# Nanobody contacts around a loop glutamate of CutA1

A glutamate in a surface loop marked this site on the target, the CutA1 divalent ion tolerance protein from Pseudomonadota. It followed a proline and a tyrosine in the chain, with helices and aromatic strand residues nearby.

Target sequence: MKNQSPIIENSDAILVLTNLPDQHSAANIARELISRKLAACVNLLAPCQSVYQWQGKMETATEIPLLIKTTSLRYPQLEQVIRELHPYELPEIIHVPVTGGLPAYLTWLHEETRD

Starting nanobody: EVQLVESGGGLVQPGRSLTLSCAASGFTVSTRKMGWYRQAPGKQRELVAAIEGGTAAYADSVKGRFTISRDNAKNSIYLQMNSLRPEDTALYYCARFPIVADSSDGVWGQGTQVTVSS

This is the structural model for those sequences.
Amino acid sequence: MKNQSPIIENSDAILVLTNLPDQHSAANIARELISRKLAACVNLLAPCQSVYQWQGKMETATEIPLLIKTTSLRYPQLEQVIRELHPYELPEIIHVPVTGGLPAYLTWLHEETRD
Amino acid sequence: EVQLVESGGGLVQPGRSLTLSCAASGFTVSTRKMGWYRQAPGKQRELVAAIEGGTAAYADSVKGRFTISRDNAKNSIYLQMNSLRPEDTALYYCARFPIVADSSDGVWGQGTQVTVSS
Repeated sequence: MKNQSPIIENSDAILVLTNLPDQHSAANIARELISRKLAACVNLLAPCQSVYQWQGKMETATEIPLLIKTTSLRYPQLEQVIRELHPYELPEIIHVPVTGGLPAYLTWLHEETRD
Repeated sequence: EVQLVESGGGLVQPGRSLTLSCAASGFTVSTRKMGWYRQAPGKQRELVAAIEGGTAAYADSVKGRFTISRDNAKNSIYLQMNSLRPEDTALYYCARFPIVADSSDGVWGQGTQVTVSS
């Protein structure tokens, strides 16, 4: 069944995206995730403008995106920590798989997300 | 009309305790995420504690010393602050968190001052 490199098929690295309303809350969540080894790295990106409909109304908000590098194994705890600390009741928390990358970087990512 | 009214702040010596109260009107606290923020002079407002459903969360700087709680019958939340330190000196705000990135859904109280000084 293995048609791919075992390292790539055994990789459980993921990118998690969430948005925060300000720099302080973004930095707080980032530090918490790193200190608990729930993420290997968190990028605080440049502010973005979020546009969406909420209860039938067009809304616009300025938010700070977080790009979070972690593993599927750590994701349930990571999601819970974000939900607890996030200043929204329904925060955007989504993830995508990392389908490849520099092997040394991916090894480091796994090492930093282990207890 | 949605209102949050904080009380219980004051001047205390290091190592002592205070309990902050927040009475809510215009909505039911048990159906919303509620919390406490603080702002020290010259610093940005920071999360201290939050409560949603049966789950509480704390900033690292207050874990083990502060406890957030909710009394649904009184439509209120509380912050028990033990082992107070000078760095806990701040204006403490009760908050109802917004549901999404819509600031009009979030509500702040006026704040209650806590000063920890010998």

Every structure here was predicted and every binding outcome inferred from those predictions, with nothing measured. Numbering runs sequentially along each chain and follows no antibody scheme.

That glutamate, target Glu89, met binder Arg32 and Lys33 in CDR1 and the backbone of Pro98 and Ile99 in CDR3. CDR3 continued across target Tyr52 and Trp54, while CDR2 lay against target Glu84.

## CDR3 and the CDR2 edge

The first mutant combined F97M and D102N in CDR3. Binder Phe97 had rested on target Pro87, and Asp102 had only grazed target Tyr52 and Glu59. The mutant was predicted to associate more readily than the starting design and became the running best. Met97 kept the proline contact, while Asn102 hydrogen-bonded to the backbone of target Thr60 and lay against Ala61. Removing a negative charge near Glu59 may have helped, though this mutant could not separate the substitutions.

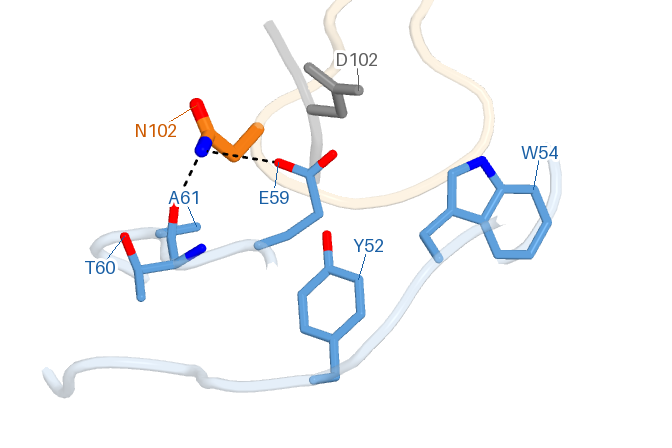
D102N, with the old side chain in gray, the new one in orange, and target Tyr52, Trp54, Glu59, Thr60 and Ala61 in blue. Dashes in these pictures mark polar contacts in a single prediction; the discussion ignores those that don't recur across predictions.

T55V changed a CDR2 threonine that leaned on Glu84 in a target helix. Predicted binding moved upward, and the substitution was carried forward. Val55 held the same contact, and the backbone of binder Asp60 gained a hydrogen bond to target Asn28. Valine has a methyl where threonine has a hydroxyl, which probably suited the glutamate's carbon stem.

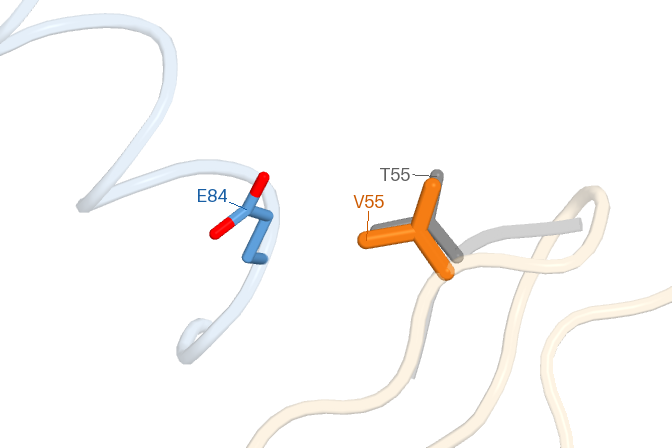
T55V beside target Glu84.

M97L and N102G replaced the methionine on target Pro87 and the asparagine at target Thr60 and Ala61. Modelled binding was about preserved, and the running best stood. Leu97 still met Pro87, now joined by binder Leu47, while Gly102 merely brushed the strand. Either both substitutions were tolerated or one offset the other.

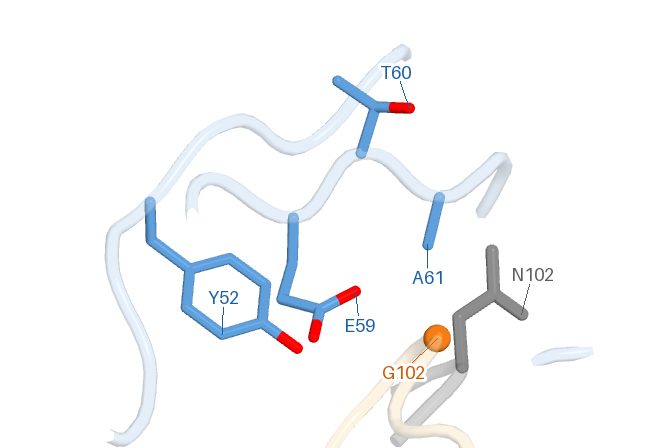
N102G near target Tyr52, Glu59, Thr60 and Ala61.

## The helix end and target Pro87

A57L enlarged a CDR2 alanine that sat against target Glu84 and Leu85. The mutant was expected to grip more loosely than the running best and was set aside. Leu57 kept only Leu85, binder Val55 left Glu84, and binder Lys33 lost its hydrogen bonds to the target backbone at Arg83 and Glu84. The added bulk probably pushed the binder off the helix, despite new contacts with target Pro87 and Tyr88.

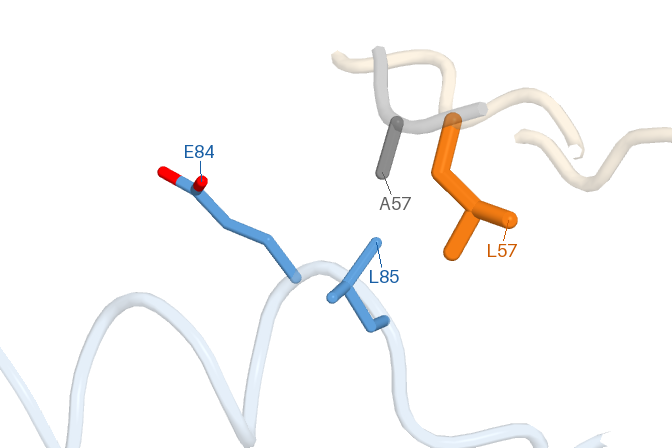
A57L beside target Glu84 and Leu85.

K33N came with Y58I. Binder Lys33 had hydrogen-bonded to the backbone of target Arg83, Glu84 and His86 and also held Glu89, whereas Tyr58 in CDR2 scarcely reached target Asn28 and Leu85. Predicted affinity was far lower, and neither substitution was kept. The binder could not be placed reliably. A lysine's charge suits the carbonyls exposed at a helix end, making its loss the likelier cause, though the pair alone could not establish that.

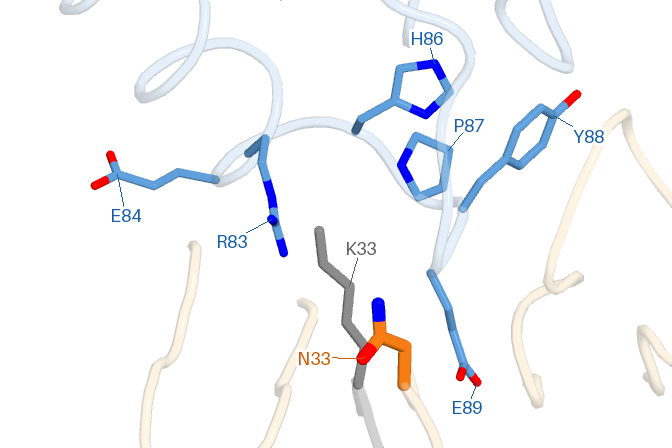
K33N with target Arg83, Glu84 and the loop from His86 to Glu89.

M97F put the original phenylalanine back where methionine had touched target Pro87. The complex was predicted to form less readily, so Met97 stayed. Phe97 also touched Pro87, and the contacts did not explain the difference; a flexible chain may fit better than a rigid ring. This reversal did show that methionine contributed in its own right.

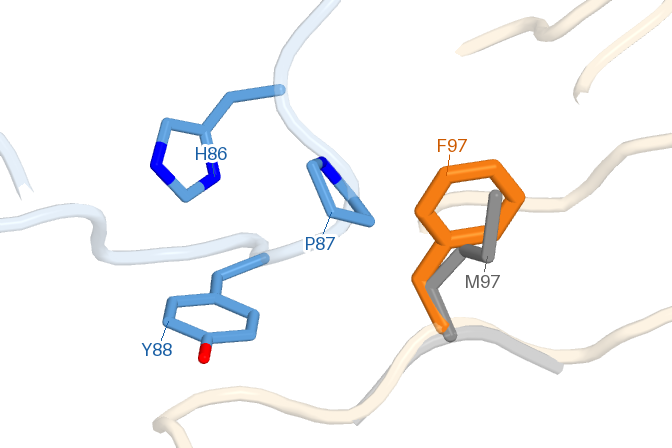
M97F near target His86, Pro87 and Tyr88.

V55L lengthened the CDR2 side chain resting on target Glu84. This mutant was computed to associate less readily than the running best and was dropped. Leu55 made only glancing contact with target Gln80 and Glu84, suggesting that valine's compact shape mattered more than extra hydrophobic surface.

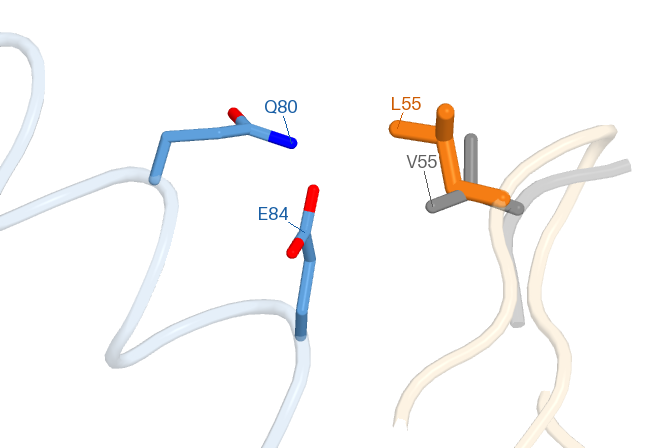
V55L near target Gln80 and Glu84.

## CDR3 along the strands and loop

P98A and A101R altered a proline lying on target Tyr88 and an alanine nestled against target Tyr52, Glu63 and Tyr88. Predicted binding moved downward, and the pair was discarded. Arg101 formed salt bridges with target Glu63 and Glu92, and later CDR3 residues reached target Trp54 and Glu59. However, Ala98 lost Tyr88, binder Val100 left Tyr52, and binder Asn102 lost its bond to target Thr60. The new charge pairs apparently did not repay the disturbed packing, for which either substitution could have been responsible.

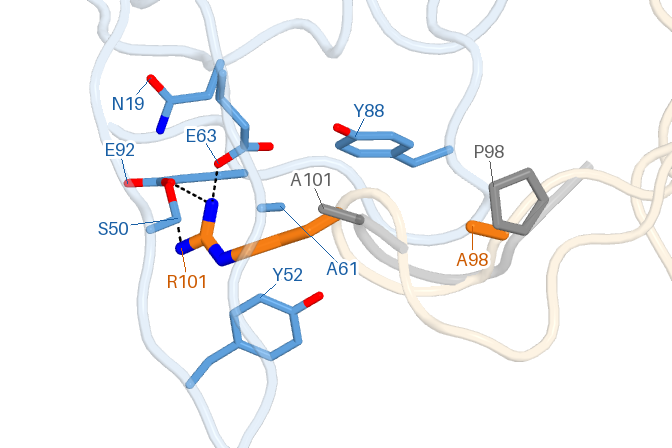
A101R and P98A among target Tyr52, Glu63, Tyr88 and Glu92.

V100L was paired with N102G. Binder Val100 had sat among target Tyr52, Trp54 and Leu90, and Asn102 had bonded to the backbone of target Thr60. Modelled binding was impaired, leaving the running best unchanged. Leu100 kept the same neighbours, while Gly102 lost the hydrogen bond. Since N102G had been tolerated alongside M97L, crowding by Leu100 was a plausible but unproven cause.

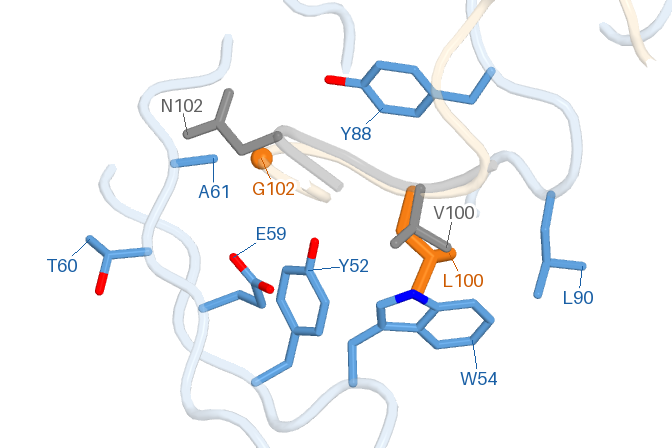
V100L and N102G with target Tyr52, Trp54, Thr60, Ala61 and Leu90.

M97N put a short polar side chain where methionine had covered target Pro87. The expected grip was looser than that of the running best, and methionine was retained. Asn97 touched Pro87 and hydrogen-bonded to its backbone, but binder Lys33 lost its bonds to target Arg83 and Glu84, and binder Val55 slipped off Glu84. The new bond seemingly came at the expense of the hold on the helix.

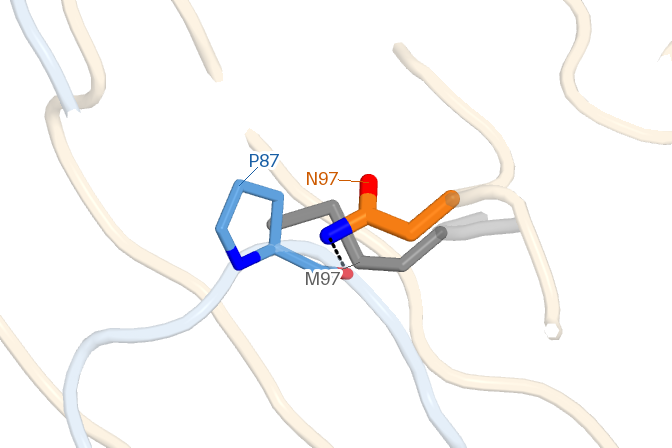
M97N beside target Pro87.

## Around target Glu89

R32H replaced the CDR1 arginine that lay along target Glu89 in a salt bridge. Computed affinity was lower, and Arg32 stayed. His32 hardly reached the glutamate, probably because histidine is shorter and mostly uncharged. Binder Glu52 no longer sat near the like charge of Glu89, but that relief was apparently insufficient.

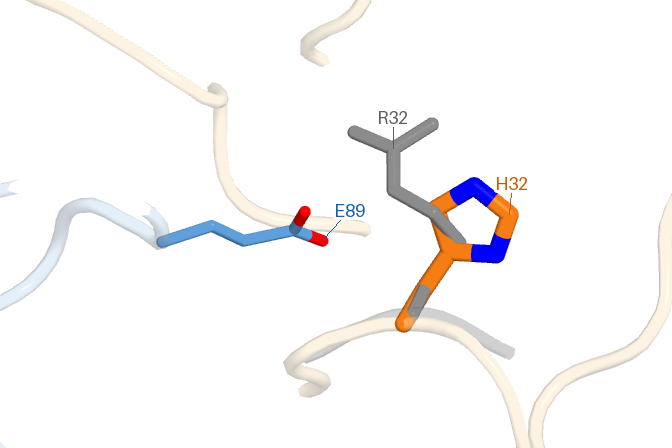
R32H beside target Glu89.

R32L and V100M changed that same arginine and the valine seated among target Tyr52, Trp54 and Leu90. The complex was predicted to form far less readily, and both were rejected. No dependable binding arrangement emerged. Leucine could not supply the salt bridge and methionine may have overfilled the aromatic patch, but their shares remained unknown.

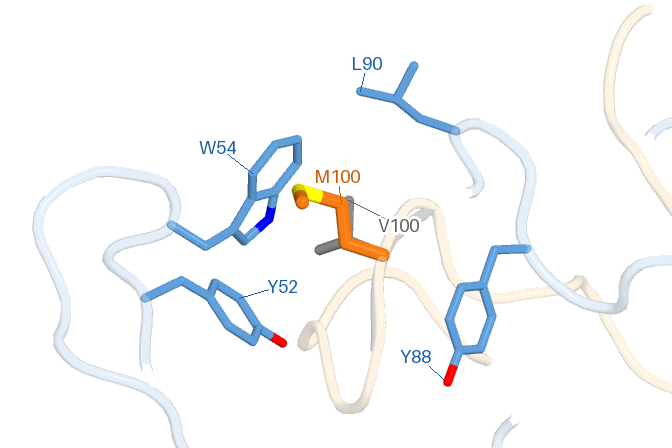
V100M among target Tyr52, Trp54, Tyr88 and Leu90.

G54D accompanied I99R. Gly54 in CDR2 had no lasting target contact, while binder Ile99 lay against target Trp54 and Glu89 and paired its backbone with Glu89 and Leu90. The mutant was predicted to associate less readily than the running best and was not kept. Arg99 retained those contacts and added a salt bridge to Glu89, and Asp54 found no steady partner. Binder Lys33, Val55 and Ala57 all lost contacts with target Glu84. Either new charge could have shifted the binder from the helix.

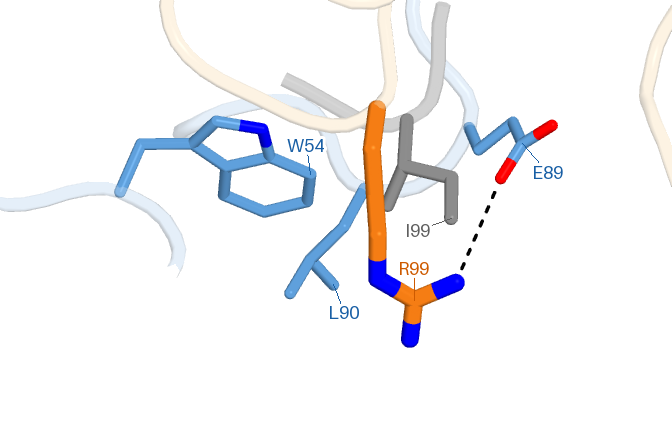
I99R with target Trp54, Glu89 and Leu90.

M97I exchanged the methionine on target Pro87 for a side chain branched next to the backbone. Predicted binding moved sharply downward, and Met97 remained. Ile97 touched both Pro87 and Tyr88, but binder Pro98 lost Tyr88, and binder Asp60 lost its links to target Asn28 and Arg31. Because leucine had been tolerated here, albeit with N102G, the position of the branch was the likely problem.

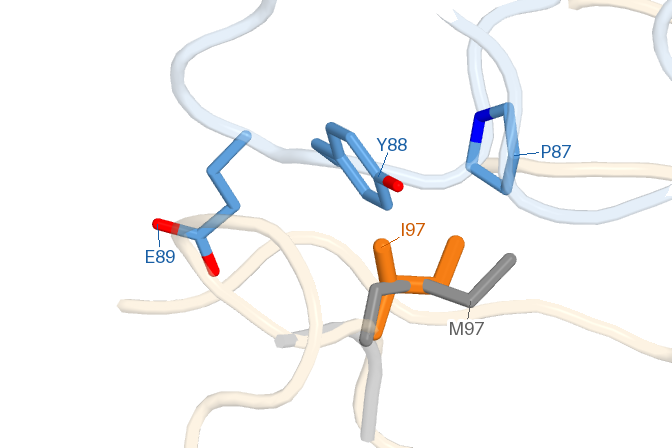
M97I near target Pro87, Tyr88 and Glu89.

K33A trimmed the lysine that bonded to the backbone of target Arg83, Glu84 and His86 and rested on Glu89. Modelled binding was severely impaired, and the lysine was kept. The mutant had no trustworthy placement on the target. This single substitution showed how much depended on the side chain, most likely as a cap for the helix end.

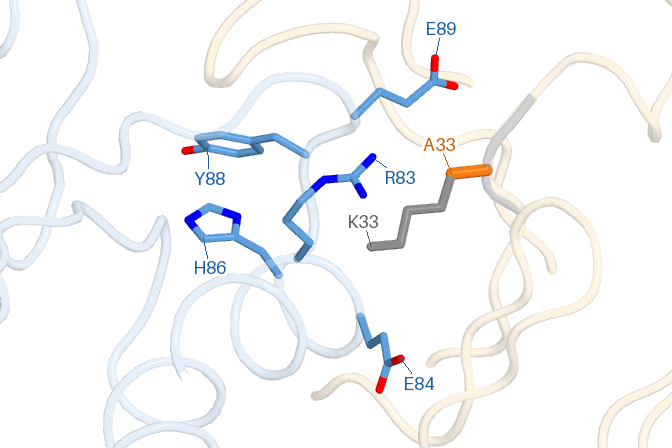
K33A laid onto the earlier design's pose, with target Arg83, Glu84, His86, Tyr88 and Glu89.

## The helix face at target Asn28

A59Y enlarged a CDR2 alanine that had only skimmed target His24 and Asn28. The mutant was expected to grip more tightly than the running best and replaced it. Tyr59 settled against target Asn28, Ile29, Glu32 and Leu85 and hydrogen-bonded to the Leu85 backbone. The binder backbone at Tyr58 and Asp60 gained bonds to target Arg36 and Glu32, respectively. The ring probably filled an empty space between the helices, outweighing losses such as the contact of binder Ala57 with target Leu85.

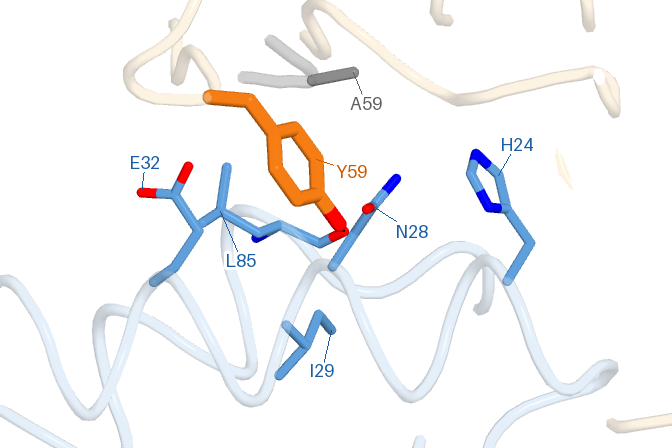
A59Y among target His24, Asn28, Ile29, Glu32 and Leu85.

## The interface as a whole

The best design carried T55V, A59Y, F97M and D102N. It was predicted to bind far better than the starting nanobody, with a confidently modelled interface.

Final sequence: EVQLVESGGGLVQPGRSLTLSCAASGFTVSTRKMGWYRQAPGKQRELVAAIEGGVAAYYDSVKGRFTISRDNAKNSIYLQMNSLRPEDTALYYCARMPIVANSSDGVWGQGTQVTVSS

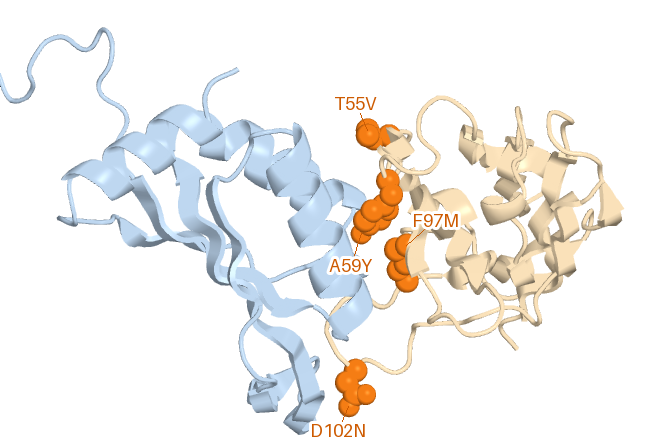
The final complex, with the target in pale blue, the binder in pale orange and the side chains that differ from the start as orange spheres.

The predictions favored a binder anchored by Lys33 on the target backbone at the helix end and by Arg32 on target Glu89. In CDR3 they favored a flexible, nonpolar Met97 on target Pro87, followed by Pro98 and Ile99 pairing with the target loop's backbone. Compact Val100 and Ala101 and a neutral, hydrogen-bonding Asn102 suited the strands, although binder positions 98 to 102 were changed only in double mutants. In CDR2 the preference was for small Val55 and Ala57 against target Glu84, and a large Tyr59 between the helices.

The predictions disfavored removing either CDR1 charge, placing leucine at binder position 55 or 57, and using phenylalanine, asparagine or especially isoleucine at 97. Added salt bridges or hydrogen bonds brought no predicted gain in mutants that also loosened the hold on the helix around target Glu84.